User: The target is a CTP/GMP synthase operon protein from Halobacteria.

Target sequence: MQVIVAGADESEIADPIDAEGHDVTAIDVADGTSLADAGIENTDVYLLTEMAQATSIAVAKDHNPDVRVVVYAEGSLPEFATRQADLVIDPALLDPEAVAEELA

Starting nanobody sequence: QVQLVESGGGLVQAGGSLRLSCAASGRTFEIYYAAWFRRAPGKEREFVAAIIIDSGSTYYTDSVKGRFTISRDHAKNTVSLQMNSLRPEDTAVYYCAALLSENRLTLENLSWGQGTRVTVSA

Co-folded model of the target and the binder:
């Protein structure tokens, strides 16, 4: 799969996803330009690691309506973004390796 | 929400074994994620083990790997924690937690049991 990992990735989830054999592109700040440059139009999974960047979900879906949106972050996803995220996981419930295994 | 009832806690000597069970009740429910957490005296609640019901995949905190096994009983809709080679540091109140939602694995969505006390004597 083609996966974009957006945000600071404090849990380092990009590493186990890459280890599962997926193509991972990491970006720090997700906006229209960085998402396009990272190849969002051809991406299978958009993985957001920061709740503060939740507006990027709409931008990702605008470029690729079929992209699967996964949020892996502590805290609550803002209400405006909740219906657009396909999967929301708190790191306290599943660690990065577990999530990488379940993404298959 | 579901109601969760833990059982199987008690006093056991170090090196011994104990099996905890978590029974779910409610009208109709289907658990997607089940987990055991524990709280030792004077400490914060910590993750112990989890199972994803659909895949059967299991996950453990490092300190219990190789000693504890989480499993489910399909017929009785229960989740168990087999605890082997118990140590005094395993002494805690053990809580069952469950989620019905496949899409929202978050702390606010967990249903919790009341806990069962496990005491491991030296």

Expert: Every structure and binding change described here is a computational prediction, not an observation.

User: The first edit is p.Leu105Gly, numbering each chain sequentially. The binder's Leu105, in CDR3, rests against the target's Ile89 and Leu94 and forms backbone hydrogen bonds with Val88 and Asp90. Does the binder attach better afterward?

Expert: No, it is predicted to attach far less well, and no reliable bound pose emerges. Glycine removes the hydrophobic side chain and probably loosens the backbone that pairs with the target. The starting design remains the template, the best so far and the base for each edit.

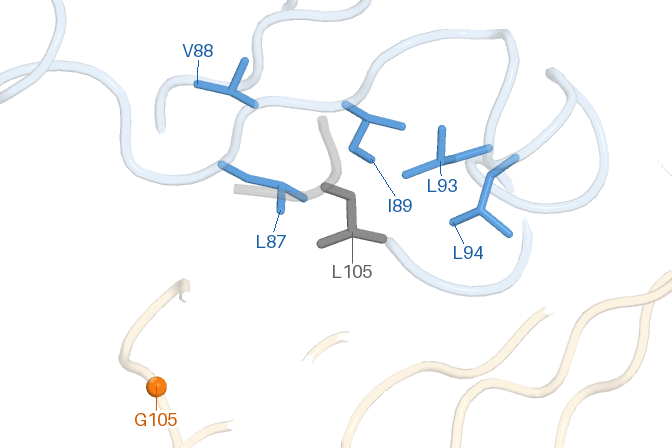
The edit p.Leu105Gly overlaid on the template's pose, with the old side chain gray, the new residue orange, and target Val88, Ile89 and Leu94 blue. Here and below, any dashes link polar atoms that lie close in one sampled model; some don't hold up in repeat predictions, and the text doesn't count them.

User: In CDR3, Arg104 hydrogen-bonds to the backbone of target Thr82 and leans on Val88. Does p.Arg104Tyr make it bind better?

Expert: No, predicted binding is worse. Tyrosine keeps both contacts and also packs against Thr82, but the binder's Thr106 comes away from Val88. The rigid ring may fit less comfortably than flexible arginine, disturbing its neighbor.

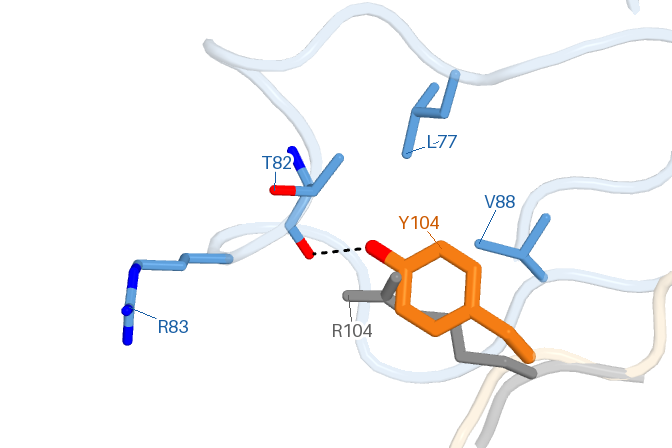
The edit p.Arg104Tyr beside target Leu77, Thr82, Arg83 and Val88.

User: Back at Leu105, which lies against target Ile89 and Leu94, is the binder improved by p.Leu105Arg?

Expert: It appears not; modelled binding worsens greatly, with no dependable pose. Arginine would push a charge into a hydrophobic patch. Together with glycine, it suggests that this position needs nonpolar bulk.

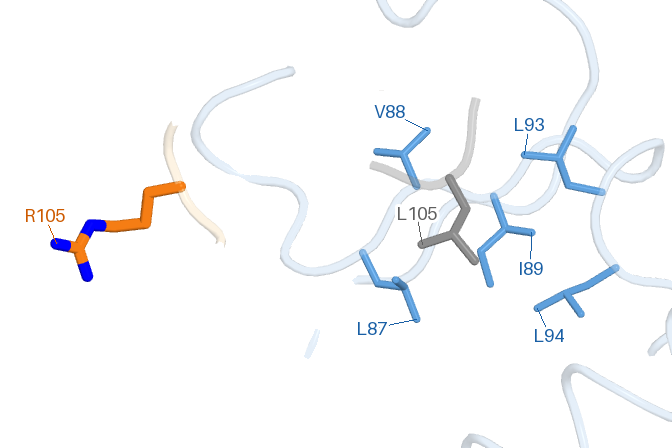
The edit p.Leu105Arg overlaid on the template's pose, near target Ile89, Leu93 and Leu94.

User: Thr106, in CDR3, sits against target Val88. Does p.Thr106Phe hurt binding?

Expert: Yes, it hurts predicted binding badly, and the binder cannot be placed with confidence. A phenyl ring may be too large for this spot beside the paired backbones.

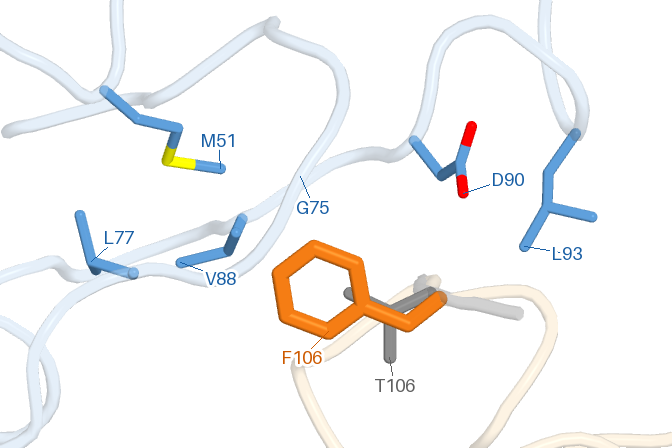
The edit p.Thr106Phe among target Met51, Leu77, Val88, Asp90 and Leu93.

User: Ser101, also in CDR3, makes no lasting contact with the target. What does p.Ser101Asp do to binding?

Expert: It strengthens predicted binding, and the edit joins the template. Aspartate makes no lasting contact either, so the contacts do not explain the gain. An effect on the loop's shape is one possibility.

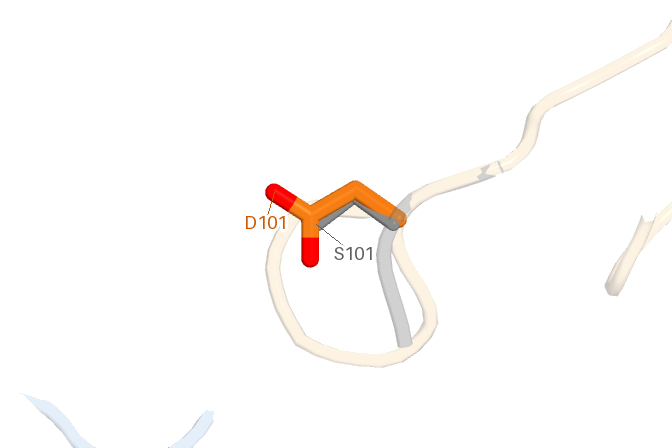
The edit p.Ser101Asp, with no target residue near enough to draw.

User: In this template, Thr106 only grazes target Val88, Asp90 and Leu93. In what direction, if any, would p.Thr106Ala move binding?

Expert: Sharply downward in the prediction, leaving no trustworthy pose. Since both a larger and a smaller residue fare poorly, threonine's branched shape or hydroxyl may help hold CDR3 in its binding conformation.

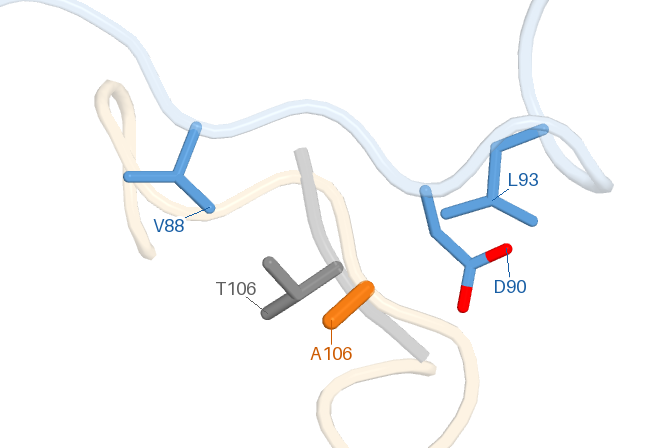
The edit p.Thr106Ala beside target Val88, Asp90 and Leu93.

User: Leu110, late in CDR3, presses on target Leu93. After p.Leu110Gln, does the binder attach better?

Expert: No, it is expected to attach much less well, and its placement becomes uncertain. Glutamine is similar in size but polar, so it probably makes a poor cover for the target's leucine.

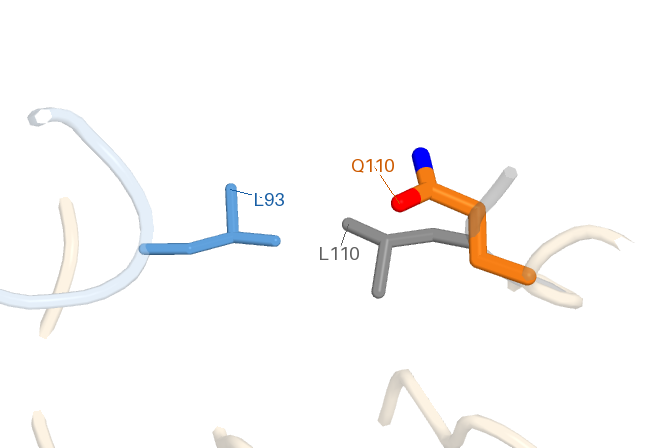
The edit p.Leu110Gln overlaid on the template's pose, next to target Leu93.

User: Asn103, in CDR3, shares a backbone hydrogen bond with target Val88. Does p.Asn103Arg make it bind better?

Expert: No, computed binding is far worse. Arginine keeps that bond, so the contacts offer no explanation. Asparagine may support a local loop geometry that arginine does not.

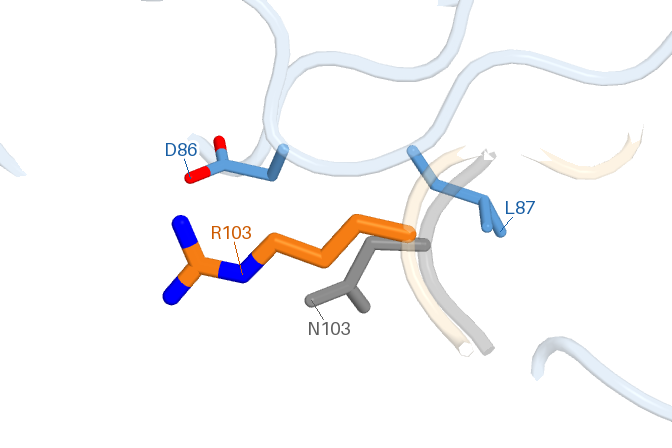
The edit p.Asn103Arg near target Asp86 and Leu87.

User: In CDR1, Tyr33 covers target Leu93 and Leu94 and hydrogen-bonds to the Leu93 backbone. Is the binder improved by p.Tyr33Glu?

Expert: It appears not; predicted binding falls steeply, with no convincing pose. The likely cost is trading an aromatic ring for a charge beside two leucines, on a target that is already acidic.

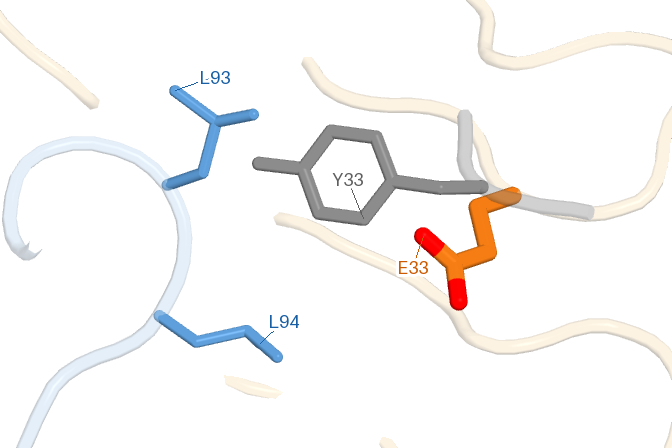
The edit p.Tyr33Glu overlaid on the template's pose, with target Leu93 and Leu94.

User: Ser57, in CDR2, hydrogen-bonds to Glu102 on a target helix. Does p.Ser57Arg hurt binding?

Expert: No, it is predicted to help. The hydrogen bond becomes a salt bridge with Glu102, and pairing opposite charges plausibly accounts for the gain. The template now carries p.Ser57Arg + p.Ser101Asp.

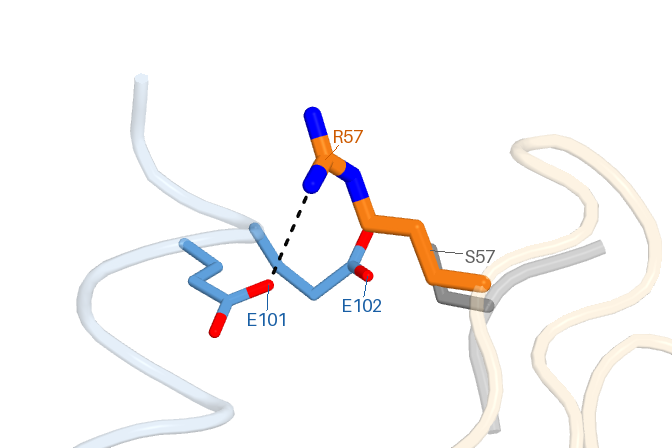
The edit p.Ser57Arg beside target Glu101 and Glu102.

User: With Arg57 bridging to target Glu102, what does p.Arg57Tyr do to binding?

Expert: It greatly weakens modelled binding. Tyrosine instead hydrogen-bonds to target Asp95 and lies against Asp95 and Ala98. The binder's Tyr59 trades its Ala98 contact and Glu102 hydrogen bond for new contacts at Leu93 and Leu94, while Tyr33 loses target Leu94. Losing the salt bridge seems to unsettle this side of the interface.

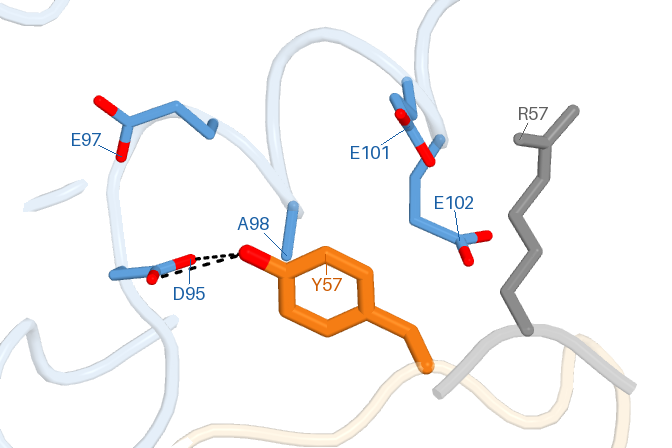
The edit p.Arg57Tyr among target Asp95, Ala98 and Glu102.

User: This round repeats p.Asn103Arg on the template containing Arg57, where Asn103 still bonds to the backbone of target Val88. Which way, if any, does binding move?

Expert: Far downward again, by prediction. The backbone bond persists and the binder's Arg57 gains a contact with target Glu101. Nothing in those contacts accounts for the drop, but it now appears on both templates.

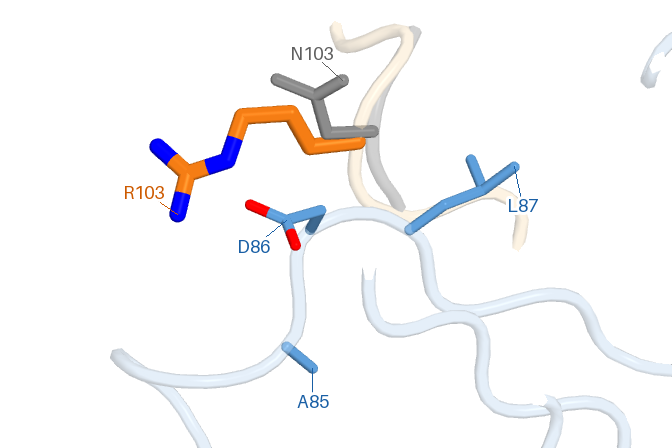
The edit p.Asn103Arg near target Ala85, Asp86 and Leu87.

User: Ile52, in CDR2, just brushes target Leu94 and Glu102. Does the binder attach better after p.Ile52Val?

Expert: No, it is predicted to attach far less well. Valine packs against both, and the binder's Leu105 gains target Leu93, but Asn103 loses its bond to target Val88 and Leu107 leaves target Ala92. The shorter side chain may let the binder shift at CDR3's expense.

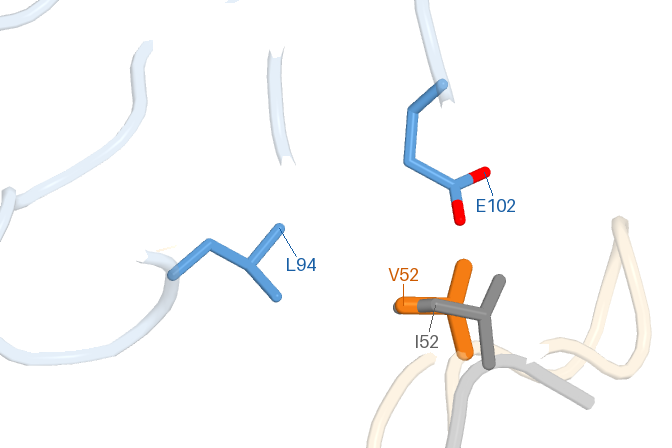
The edit p.Ile52Val beside target Leu94 and Glu102.

User: Returning to Asn103 and its backbone bond with target Val88, does p.Asn103Pro make it bind better?

Expert: No, computed binding is much worse. Proline has no stable target contact, and the binder's Leu107 loses target Ala92. Proline restricts the backbone and lacks an amide hydrogen, which probably disrupts the pairing. Arginine's results suggest that asparagine's side chain matters too.

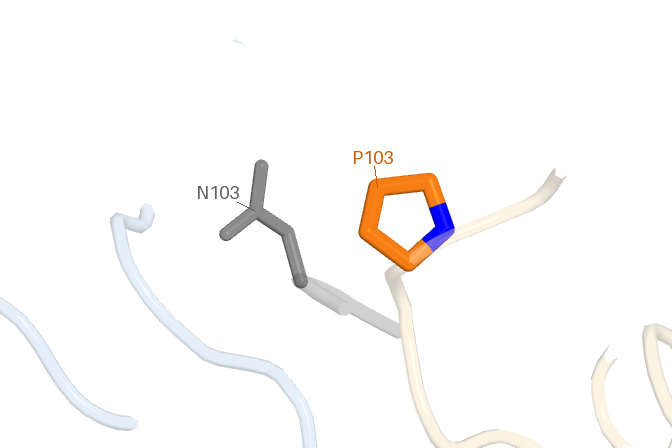
The edit p.Asn103Pro, with the template overlaid on the new pose and no target residue near enough to draw.

User: Tyr33 contacts target Leu93 and Leu94 and bonds to the Leu93 backbone. Is the binder improved by p.Tyr33Ser?

Expert: It appears not; predicted binding worsens severely, and no reliable pose remains. Serine has a hydroxyl but lacks tyrosine's reach and surface. Since it is neutral, the missing ring is the likeliest problem it shares with glutamate.

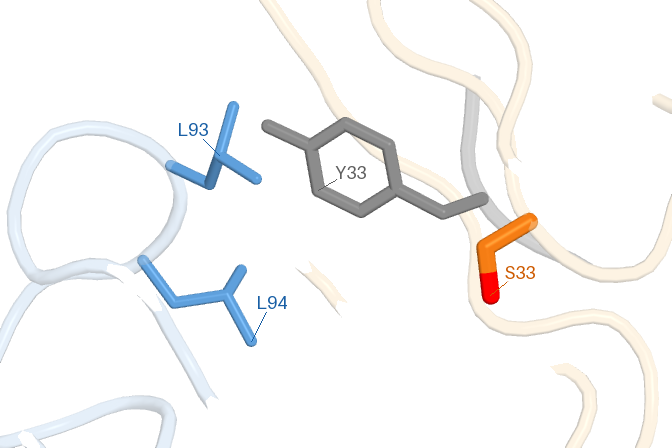
The edit p.Tyr33Ser with target Leu93 and Leu94.

User: Arg57 forms the salt bridge to target Glu102. Does p.Arg57Lys hurt binding?

Expert: No, predicted binding is essentially unchanged. Lysine keeps the bridge, although the binder's Tyr59 no longer packs against Glu102. A positive charge on a long side chain seems to be what counts. The template keeps arginine.

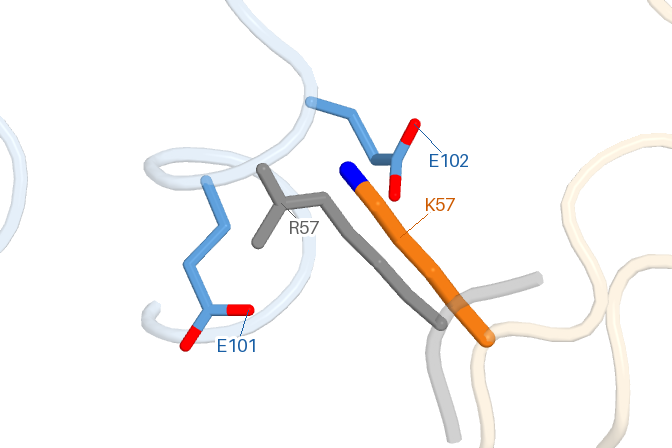
The edit p.Arg57Lys beside target Glu101 and Glu102.

User: Arg104 now hydrogen-bonds to the backbones of target Thr82 and Ala85 while resting on Val88. What does p.Arg104Ile do to binding?

Expert: It weakens modelled binding a great deal. Isoleucine keeps the Val88 contact but loses both hydrogen bonds. Tyrosine retains the Thr82 bond and costs less in its round, which suggests that reaching the target's backbone with a donor matters.

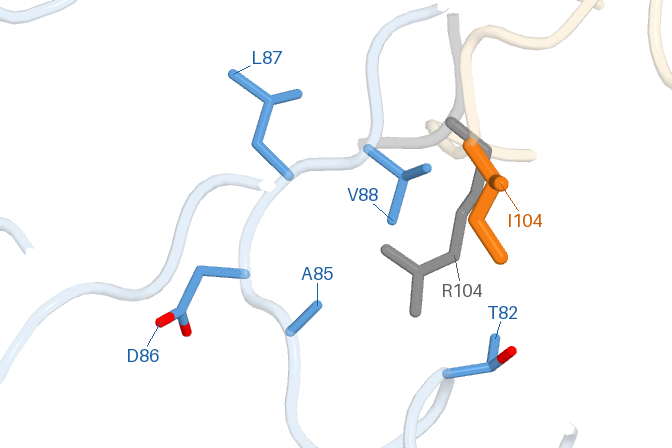
The edit p.Arg104Ile among target Thr82, Ala85 and Val88.

User: Tyr59, in CDR2, lies across target Leu94, Ala98 and Glu102, and hydrogen-bonds to Glu102. In what direction would p.Tyr59Arg move binding, if at all?

Expert: Downward, according to the prediction. Arginine bonds to the backbone of target Ala92 and touches Asp95. The binder's Tyr33 and Leu105 both lose target Leu94, and Leu107 loses target Ala92. Even on an acidic target, a positive charge apparently cannot replace the ring's packing.

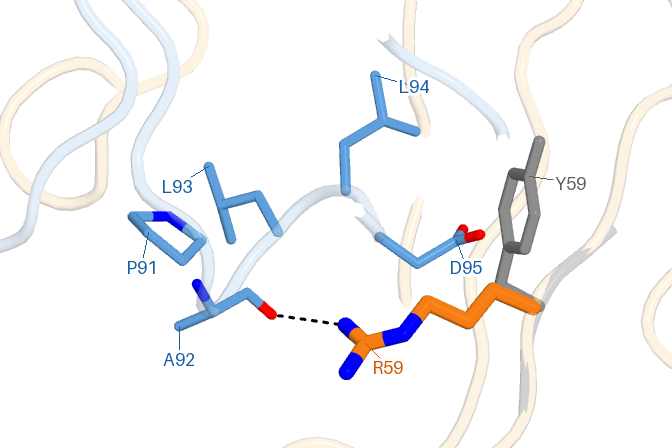
The edit p.Tyr59Arg, with the template overlaid on the new pose, near target Ala92, Leu94 and Asp95.

User: Phe29, in CDR1, has no persistent target contact. After p.Phe29Asp, does the binder attach better?

Expert: Yes, it is predicted to attach better, and the edit enters the template. Aspartate has no persistent contact either, so the interface gives no direct reason. It might alter how CDR1 folds.

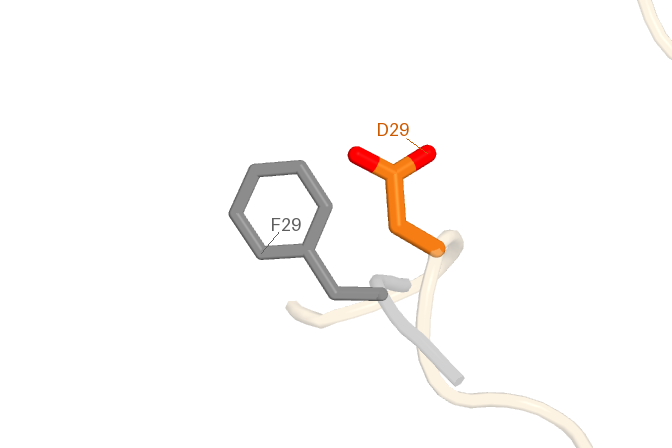
The edit p.Phe29Asp, with no target residue near enough to draw.

User: Which design ranks highest overall?

Expert: The one carrying p.Phe29Asp + p.Ser57Arg + p.Ser101Asp. Its predicted binding is far better than the starting design's, and its interface is modelled with confidence.

Final sequence: QVQLVESGGGLVQAGGSLRLSCAASGRTDEIYYAAWFRRAPGKEREFVAAIIIDSGRTYYTDSVKGRFTISRDHAKNTVSLQMNSLRPEDTAVYYCAALLDENRLTLENLSWGQGTRVTVSA

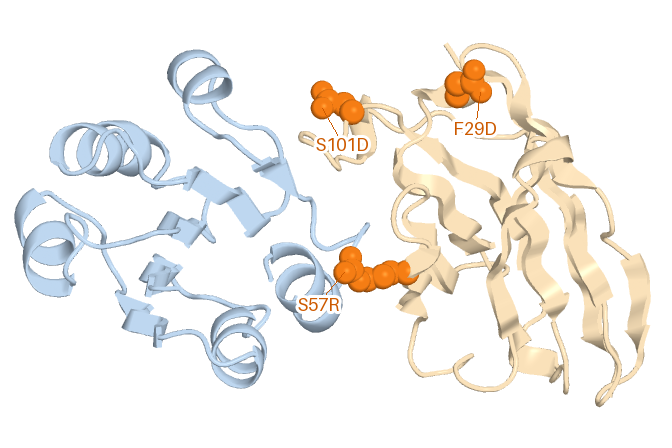
The whole final complex, with the target pale blue, the binder pale orange and side chains that differ from the start as orange spheres.

User: What does this target want from a binder?

Expert: The predictions favor a CDR3 that pairs its backbone with target Val88 and Asp90, through Asn103 and Leu105. Alongside these, they favor a long hydrogen-bond donor, Arg104, reaching the backbones of target Thr82 and Ala85, and threonine at 106.

They also favor hydrophobic cover for target Leu93 and Leu94, supplied by the binder's Tyr33, Tyr59, Leu105, Leu107, Leu110 and framework Phe47, although Phe47 and Leu107 are untested by edits. Position 57 does best with arginine or lysine facing target Glu102. Aspartate is favored at binder positions 29 and 101, for reasons the contacts leave open.

The predictions disfavor removing the rings at 33 and 59, replacing Leu105 or Leu110 with something polar, stripping the side chain from 105, and giving up the positive charge at 57. They also argue for keeping Ile52, Asn103 and Thr106: their side chains make little contact with the target, yet every replacement tried carries a large predicted cost.